# Substitutions in a nanobody designed against an S24/S26 family peptidase

The target is an S24/S26 family peptidase from Actinomycetes.

Target sequence: MGLARVVGASMQPTLRAGDLLLVSYRRPPAVGGLVVARFADGTIAVKRAAEERQTRTGEPGWWLLSDNAAEGVDSRHRGVVGHAEVIAVPLARLWPRPRLL

Starting nanobody, numbered sequentially along the chain: EVQLVESGGGLVQPGGSLTLSCAASGSISSADLIAWYRQAPGKKRELVAGILRDDFAFYADSVKGRFTISRDNAKNSVYLQMNSLRAEDTAVYYCAVLPSRGGGRPHWGQGTLVTVSS

Computed backbone of the complex, before any changes:
């Protein structure tokens, strides 16, 4: 478990910049759920795991999307993200509007 | 459904200690997350500490090392031990239960006032 703070607008309206999150490093991602993932350029971001797909090499991975389609870089730009690059699963927003995710 | 009542607040000198209690009207053993928040006059409410169902505890940086959250499921109670209190800890303290099922809104208590003053 860990705490993370949301940066940027890519997950609006679901998450907003400054939101404090509780994240799990052990929970497997679910289709339609949120993930914290590392993209190939090293960027770490919160995205929605829209569906499972294969990487260019045929390995299983996730098609990750921003909830705010106008903002941020996601799988539409960088392709499928491998399972090893999913770092954490957000469990809850703790502040400013507490809610389980 | 679940009602929460905070107690244990009061006036204390800097460097002193208090234990806050949060009594729930029903079982908290199934709650995935229980947390303490505080709100100082003129400021936004902020997270203080939280505890998961498996007793994993986490803290805001401002209180880490001074405050300890715990719970007793048999008593349907959550506690916040506050040590080395400072003037900036003065606030109304609220407990909250975040139910485990999606869409659930947090249940809040009415708060207990802690005043740290000479």
């Amino acid at each position: 478990m860990g705490l993370a703070r949301v940066v940027g607008a890519s997950m609006q309206p679901t998450l907003r910049a400054g939101d404090l999150l509780l994240v799990s490093y052990r929970r497997p991602p679910a289709v339609g759920g949120l993930v914290v993932a590392r993209f190939a350029d090293g960027t770490i971001a919160v995205k929605r795991a829209a569906e499972e797909r294969q990487t260019r090499t045929g390995e299983p991975g996730w098609w990750l999307l921003s909830d705010n389609a106008a903002e941020g870089v996601d799988s539409r730009h960088r392709g499928v993200v491998g399972h090893a690059e999913v770092i954490a699963v957000p469990l809850a927003r703790l502040w400013p509007r507490p809610r389980l995710l | 459904e679940v009602q929460l009542v905070e107690s244990g607040g009061g006036l204390v000198q800097p460097g002193g200690s208090l234990t806050l209690s949060c009594a729930a009207s029903g079982s908290i053993s199934s709650a995935d997350l229980i947390a303490w928040y505080r709100q100082a006059p003129g400021k936004k409410r902020e997270l203080v500490a939280g505890i998961l169902r498996d007793d994993f505890a986490f803290y805001a940086d401002s209180v880490k090392g001074r405050f300890t959250i715990s719970r007793d499921n048999a008593k349907n109670s959550v506690y916040l031990q506050m040590n080395s209190l400072r003037a900036e800890d003065t606030a109304v303290y609220y407990c909250a239960v975040l139910p485990s099922r999606g869409g659930g809104r947090p249940h809040w208590g009415q708060g207990t006032l802690v005043t740290v003053s000479s």

All structures and binding effects described here are computed, not measured.

## 1. Leu33Phe and Phe58Met

Leu33Phe with Phe58Met greatly lowers the binder's predicted affinity. In the starting design, which remains the baseline, CDR2 Phe58 rests against target Leu22 and Leu94, while CDR1 Leu33 grazes target Ala92 and Leu94. The variant has no reliable pose, so neither substitution can be singled out.

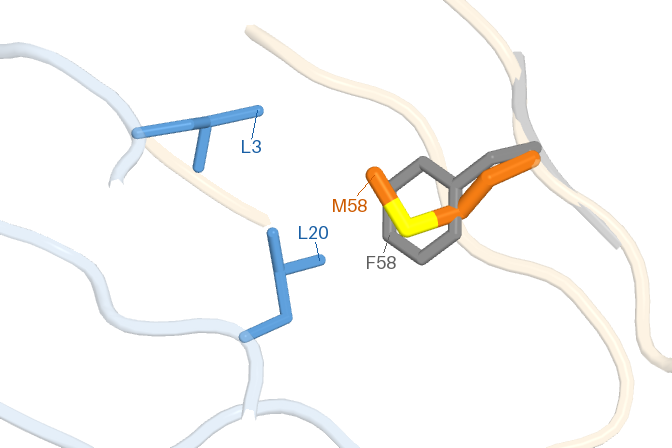
Phe58Met near target Leu3 and Leu20 (blue), with the old side chain gray, the new one orange, and the old binder superposed on the new pose. Each close-up shows one of several predicted models, with close polar atoms joined by dashes; a bond that most other predictions lack is treated as absent in the text.

## 2. Tyr59Met and Pro106Leu

Modelling places Tyr59Met with Pro106Leu far below the baseline. CDR2 Tyr59 only brushes target Leu3, whereas CDR3 Pro106 sits against target Pro98. Disturbing that proline pair may contribute, but the variant cannot be placed with confidence.

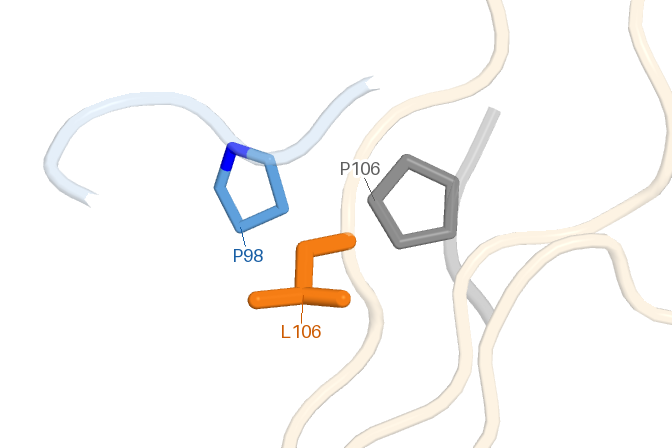
Pro106Leu beside target Pro98.

## 3. Pro99Val and Pro106Leu

Relative to the baseline, Pro99Val with Pro106Leu makes the predicted interaction weaker. Binder Pro99 lightly touches target Leu100, and binder Pro106 meets target Pro98. Removing both prolines may loosen CDR3, although there is no dependable pose to confirm this.

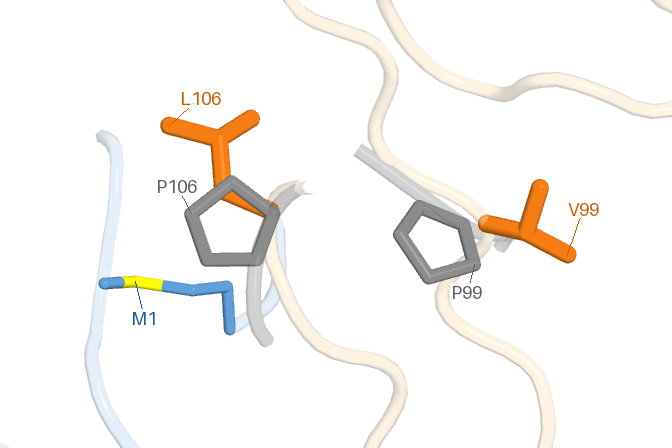
Pro106Leu and Pro99Val with target Met1, the old binder superposed on the new pose.

## 4. Asp55Gly and Ser100Phe

Asp55Gly with Ser100Phe lowers predicted affinity. CDR2 Asp55 has no persistent target contact, and CDR3 Ser100 only skims target Leu100. These sparse contacts do not explain why the variant lacks a well-defined pose.

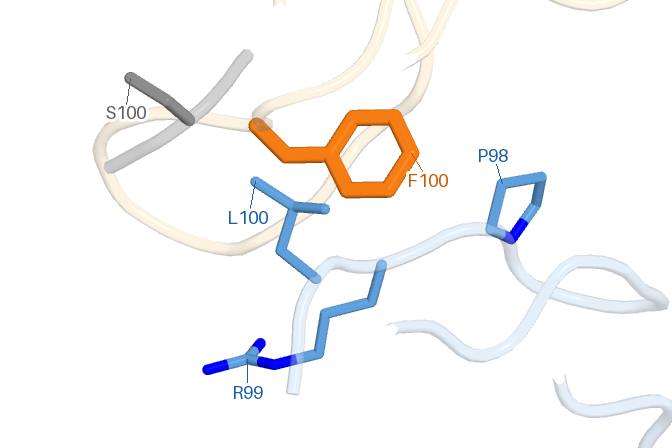
Ser100Phe with target Pro98, Arg99 and Leu100, the old binder superposed on the new pose.

## 5. Ala31Ser and Phe58Tyr

The calculation places Ala31Ser with Phe58Tyr about level with the baseline, which is retained. CDR1 position 31 makes no steady contact in either form. Binder Tyr58 covers target Leu22 and Leu94 as phenylalanine does, suggesting that either ring suits these leucines.

Elsewhere, binder Leu33 and Leu47 gain contact with target Leu94, and the binder's Gly103 backbone hydrogen-bonds to target Arg99. Binder Tyr37 and Arg45 lose their packing against target Trp95, perhaps offsetting those gains.

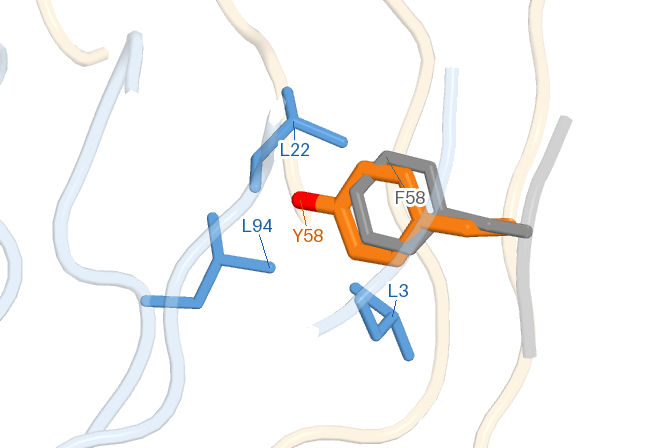
Phe58Tyr with target Leu3, Leu22 and Leu94.

## 6. Phe58Asn

Compared with the baseline, Phe58Asn weakens the modelled interaction. A small polar amide replaces the ring lying on target Leu22 and Leu94, and no reliable pose emerges. This isolated change suggests that the leucines need a broad hydrophobic partner.

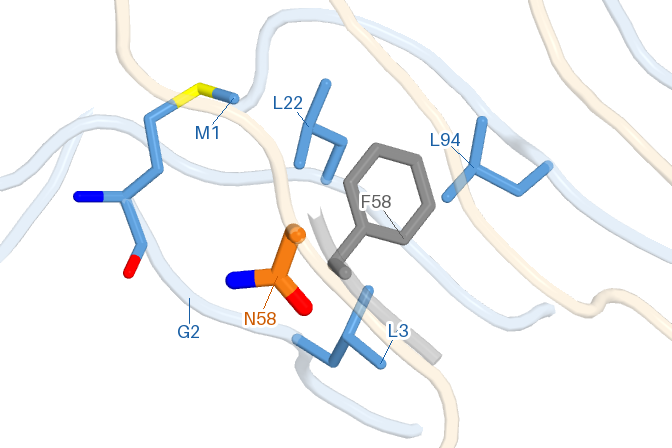
Phe58Asn with target Met1, Gly2, Leu3, Leu22 and Leu94.

## 7. Pro106Leu

Pro106Leu alone lowers predicted affinity. The compact binder proline against target Pro98 gives way to a longer, branched side chain, and the pose becomes uncertain. This substitution may therefore account for part of the losses in variants 2 and 3.

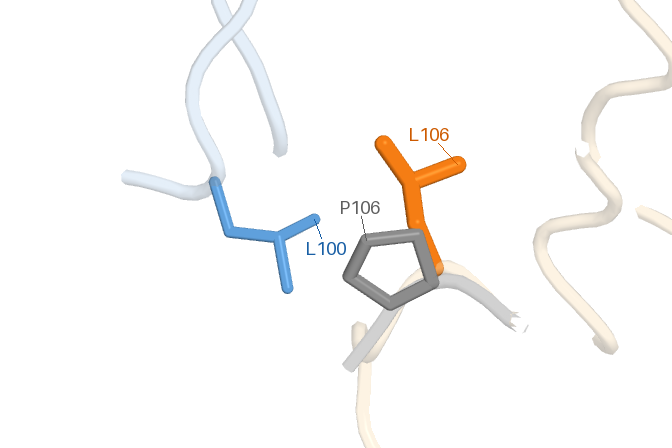
Pro106Leu with target Leu100, the old binder superposed on the new pose.

## 8. Pro106Trp

Modelling ranks Pro106Trp below the baseline. Aromatic rings often stack well on proline, yet no trustworthy pose places the new indole on target Pro98. Space at binder position 106 may be limited.

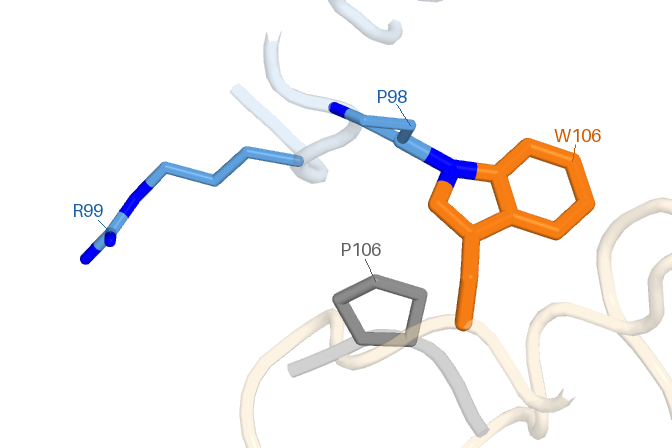
Pro106Trp with target Pro98 and Arg99.

## 9. Ser100Tyr and Pro106Trp

Relative to the baseline, Ser100Tyr with Pro106Trp makes predicted binding weaker. Both enlarge CDR3 residues, one marginally touching target Leu100 and the other resting on target Pro98. The added tyrosine does not restore the well-defined pose lost with Pro106Trp alone.

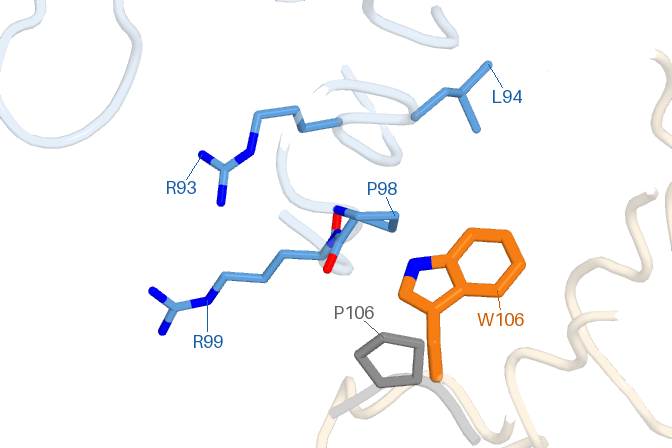
Pro106Trp with target Arg93, Leu94, Pro98 and Arg99.

## 10. Leu52Asn and Leu98Gln

Leu52Asn with Leu98Gln reduces expected affinity. CDR2 Leu52 grazes target Met1 and Leu22, and CDR3 Leu98 lies against target Pro98 and Arg99. Amides plausibly suit these largely nonpolar contacts less well, but the new pose is uncertain and the two effects cannot be separated.

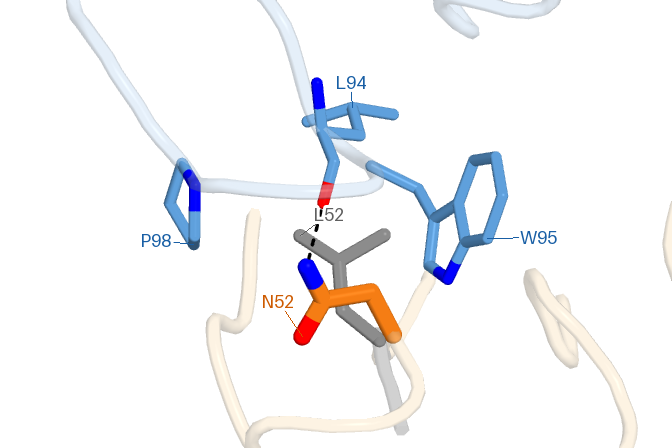
Leu52Asn with target Leu94, Trp95 and Pro98, the old binder superposed on the new pose.

## 11. Tyr59Ala and Arg101Ile

The prediction puts Tyr59Ala with Arg101Ile below the baseline. Binder Tyr59 and Arg101 make only glancing contact with target Leu3 and Leu100, respectively. The variant cannot be positioned reliably, and the contacts leave the loss unexplained.

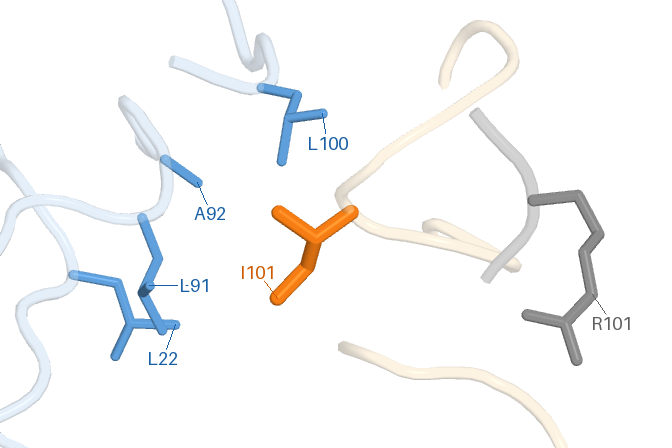
Arg101Ile with target Leu22, Leu91, Ala92 and Leu100, the old binder superposed on the new pose.

## 12. Phe56Tyr and Pro106Ala

Relative to the baseline, Phe56Tyr with Pro106Ala makes the predicted interaction stronger. CDR2 Tyr56 preserves the ring's contact with target Met1, while binder Ala106 gives up steady contact with target Pro98. Alanine may fit where leucine and tryptophan are too bulky, but no new contact explains the gain, and neither substitution is isolated. Both enter the new baseline.

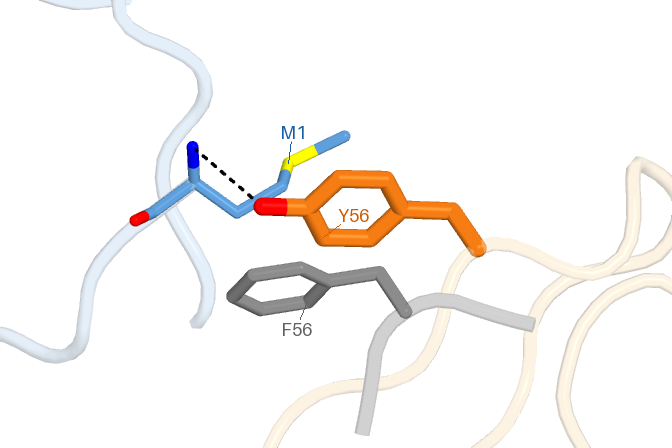
Phe56Tyr beside target Met1.

## 13. Leu98Tyr and Pro99Phe

Leu98Tyr with Pro99Phe lowers computed affinity. Binder Tyr98 extends leucine's contact with target Pro98 to target Arg99 and Leu100. However, binder Pro99 in this baseline leans on target Arg99 and shares a backbone hydrogen bond with target Leu100, whereas Phe99 merely brushes that leucine. Losing the backbone pairing may outweigh the added packing.

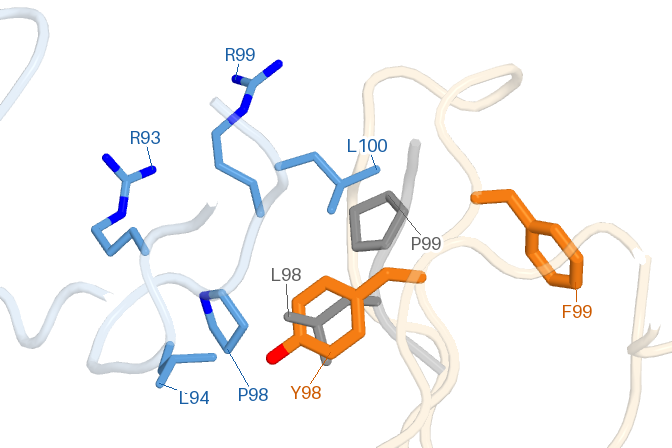
Leu98Tyr and Pro99Phe with target Arg93, Leu94, Pro98, Arg99 and Leu100.

## 14. Asp32Met and Ser100Arg

Modelling places Asp32Met with Ser100Arg roughly level with the baseline. CDR1 position 32 lies against target Leu100 as either residue, and binder position 100 still only skims it. Binder Tyr37 gains contact with target Pro98, and the binder's Gly103 backbone hydrogen-bonds to target Arg99, without evident net benefit. Neither substitution is kept.

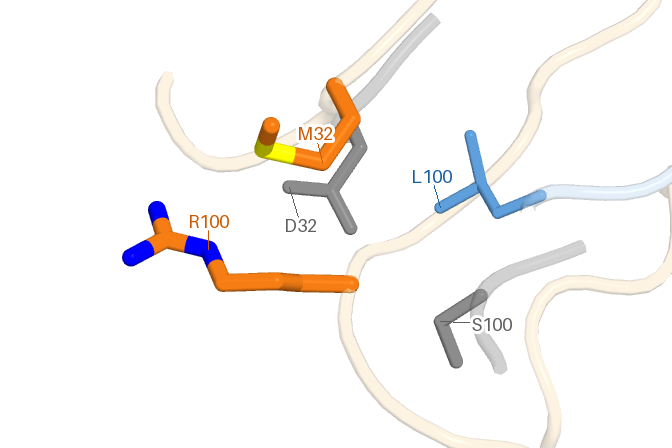
Asp32Met and Ser100Arg with target Leu100.

## 15. Phe58Tyr and Arg101Ser

Against the baseline, Phe58Tyr with Arg101Ser weakens the predicted interaction. Binder Tyr58 still covers target Leu22 and Leu94, but binder Ser101 loses arginine's light contacts with target Arg99, Leu100 and Leu101.

Binder Gly103 and Gly104 gain backbone hydrogen bonds, while binder Asp32, Leu47 and Trp108 lose packing against target Leu100, Leu20 and Trp95, respectively. Since variant 5 tolerates Phe58Tyr, Arg101Ser is the likelier cause, though the backgrounds differ.

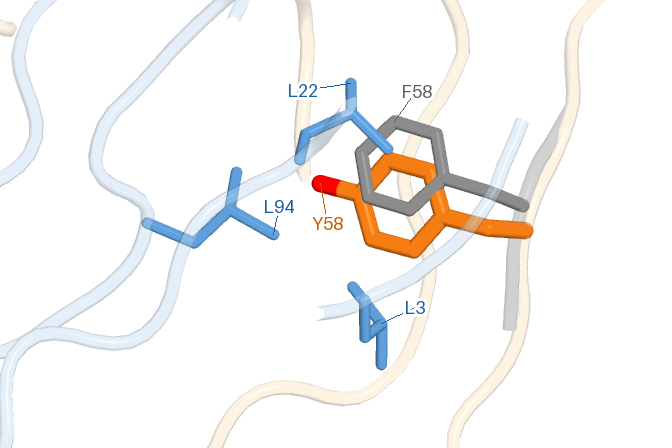
Phe58Tyr with target Leu3, Leu22 and Leu94.

## 16. Leu33Tyr

Leu33Tyr sharply lowers predicted affinity. In this baseline, CDR1 Leu33 nestles against target Leu100, and with tyrosine no credible pose is found. Together with variant 1, which includes Leu33Phe, this suggests that a rigid aromatic ring fits poorly here.

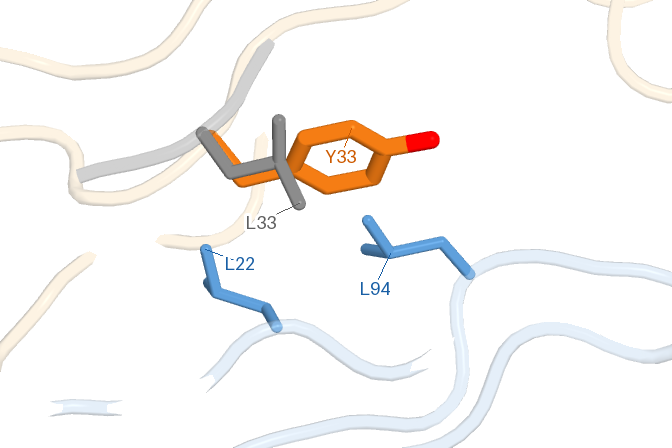
Leu33Tyr with target Leu22 and Leu94, the old binder superposed on the new pose.

## 17. Ile34Met

The calculation places Ile34Met above the baseline, and it is carried forward. Neither residue at this CDR1 position contacts the target steadily. Binder Tyr37 nevertheless gains packing against target Pro98, and the backbones of binder Gly103 and Gly104 hydrogen-bond to target Arg99 and the target Leu100 backbone, respectively.

Position 34 usually faces the nanobody core, so methionine may act indirectly by adjusting the loops. The same contacts appear across variants 14 and 15 without improvement, so they are at most a partial explanation.

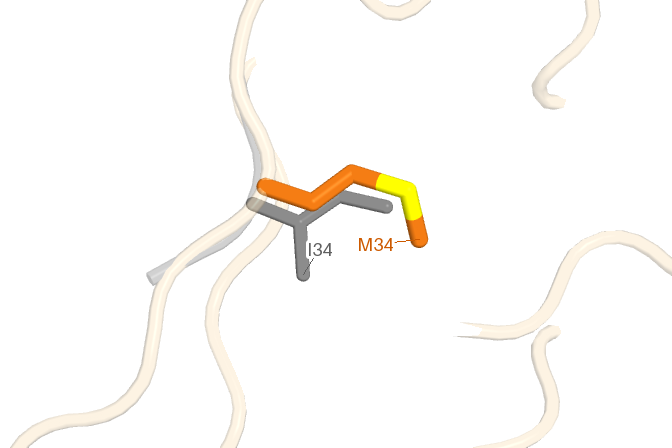
Ile34Met, with no target residue close enough to be drawn.

## 18. Ala106Tyr

Relative to the baseline, Ala106Tyr makes the modelled interaction much weaker. Binder Ala106 now sits against target Pro98 and shares a backbone hydrogen bond with it, whereas the tyrosine variant has no dependable pose. As with leucine and tryptophan, bulk probably prevents a close approach.

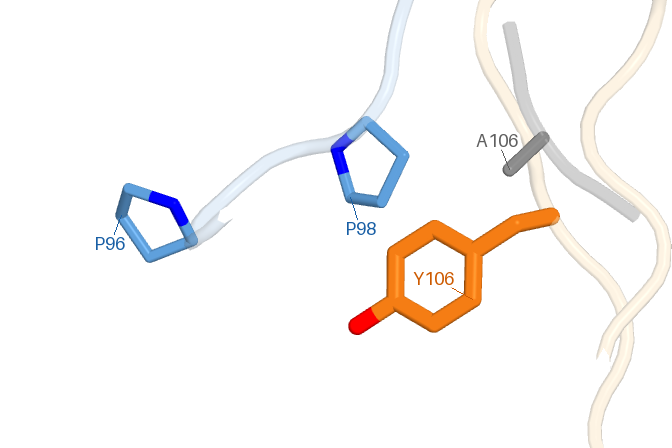
Ala106Tyr with target Pro96 and Pro98.

## 19. Tyr56Ile and Pro99Ser

Tyr56Ile with Pro99Ser raises predicted affinity, and both are kept. Binder Ile56 maintains contact with target Met1, so a ring appears unnecessary there. Binder Ser99, like proline in this baseline, only grazes target Leu100. Binder Tyr37 gains packing against target Leu94, while binder Leu52 loses it with target Leu22. These small shifts do not reveal which substitution helps.

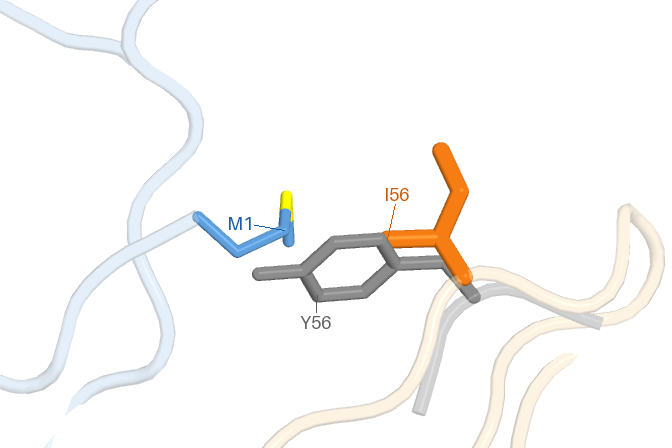
Tyr56Ile beside target Met1.

## Final design and target preferences

The best design is variant 19, which carries Ile34Met, Phe56Ile, Pro99Ser and Pro106Ala relative to the starting nanobody and is predicted to bind far better.

Final sequence: EVQLVESGGGLVQPGGSLTLSCAASGSISSADLMAWYRQAPGKKRELVAGILRDDIAFYADSVKGRFTISRDNAKNSVYLQMNSLRAEDTAVYYCAVLSSRGGGRAHWGQGTLVTVSS

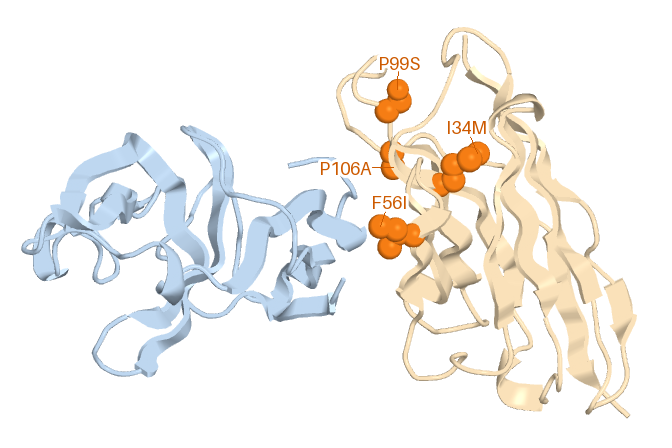
The whole final complex, with the target pale blue, the binder pale orange, and side chains that differ from the start as orange spheres.

The predictions favor a largely hydrophobic interface shared between framework and loops. Framework Tyr37 hydrogen-bonds to the target Leu94 backbone and contacts target Leu94, Trp95 and Pro98. Binder Arg45 and Trp108 also meet target Trp95, with Trp108 reaching target Pro98, although no variant tests these framework positions. Binder Phe58 covers target Leu22 and Leu94, binder Leu52 and Ile56 meet target Met1, and binder Asp32 rests on target Leu100. CDR3 holds target Pro98 to Leu100 through its Leu98 side chain and backbone hydrogen bonds from Gly103, Gly104 and Ala106.

In the binder, the models favor an aromatic ring at 58, a hydrophobic side chain at 56, a small residue at 106, methionine at 34 and leucine at 33. Paired substitutions more tentatively support keeping Leu52, Leu98 and Arg101. The predictions argue against bulk at 106, aromatic rings at 33, and a small polar residue at 58.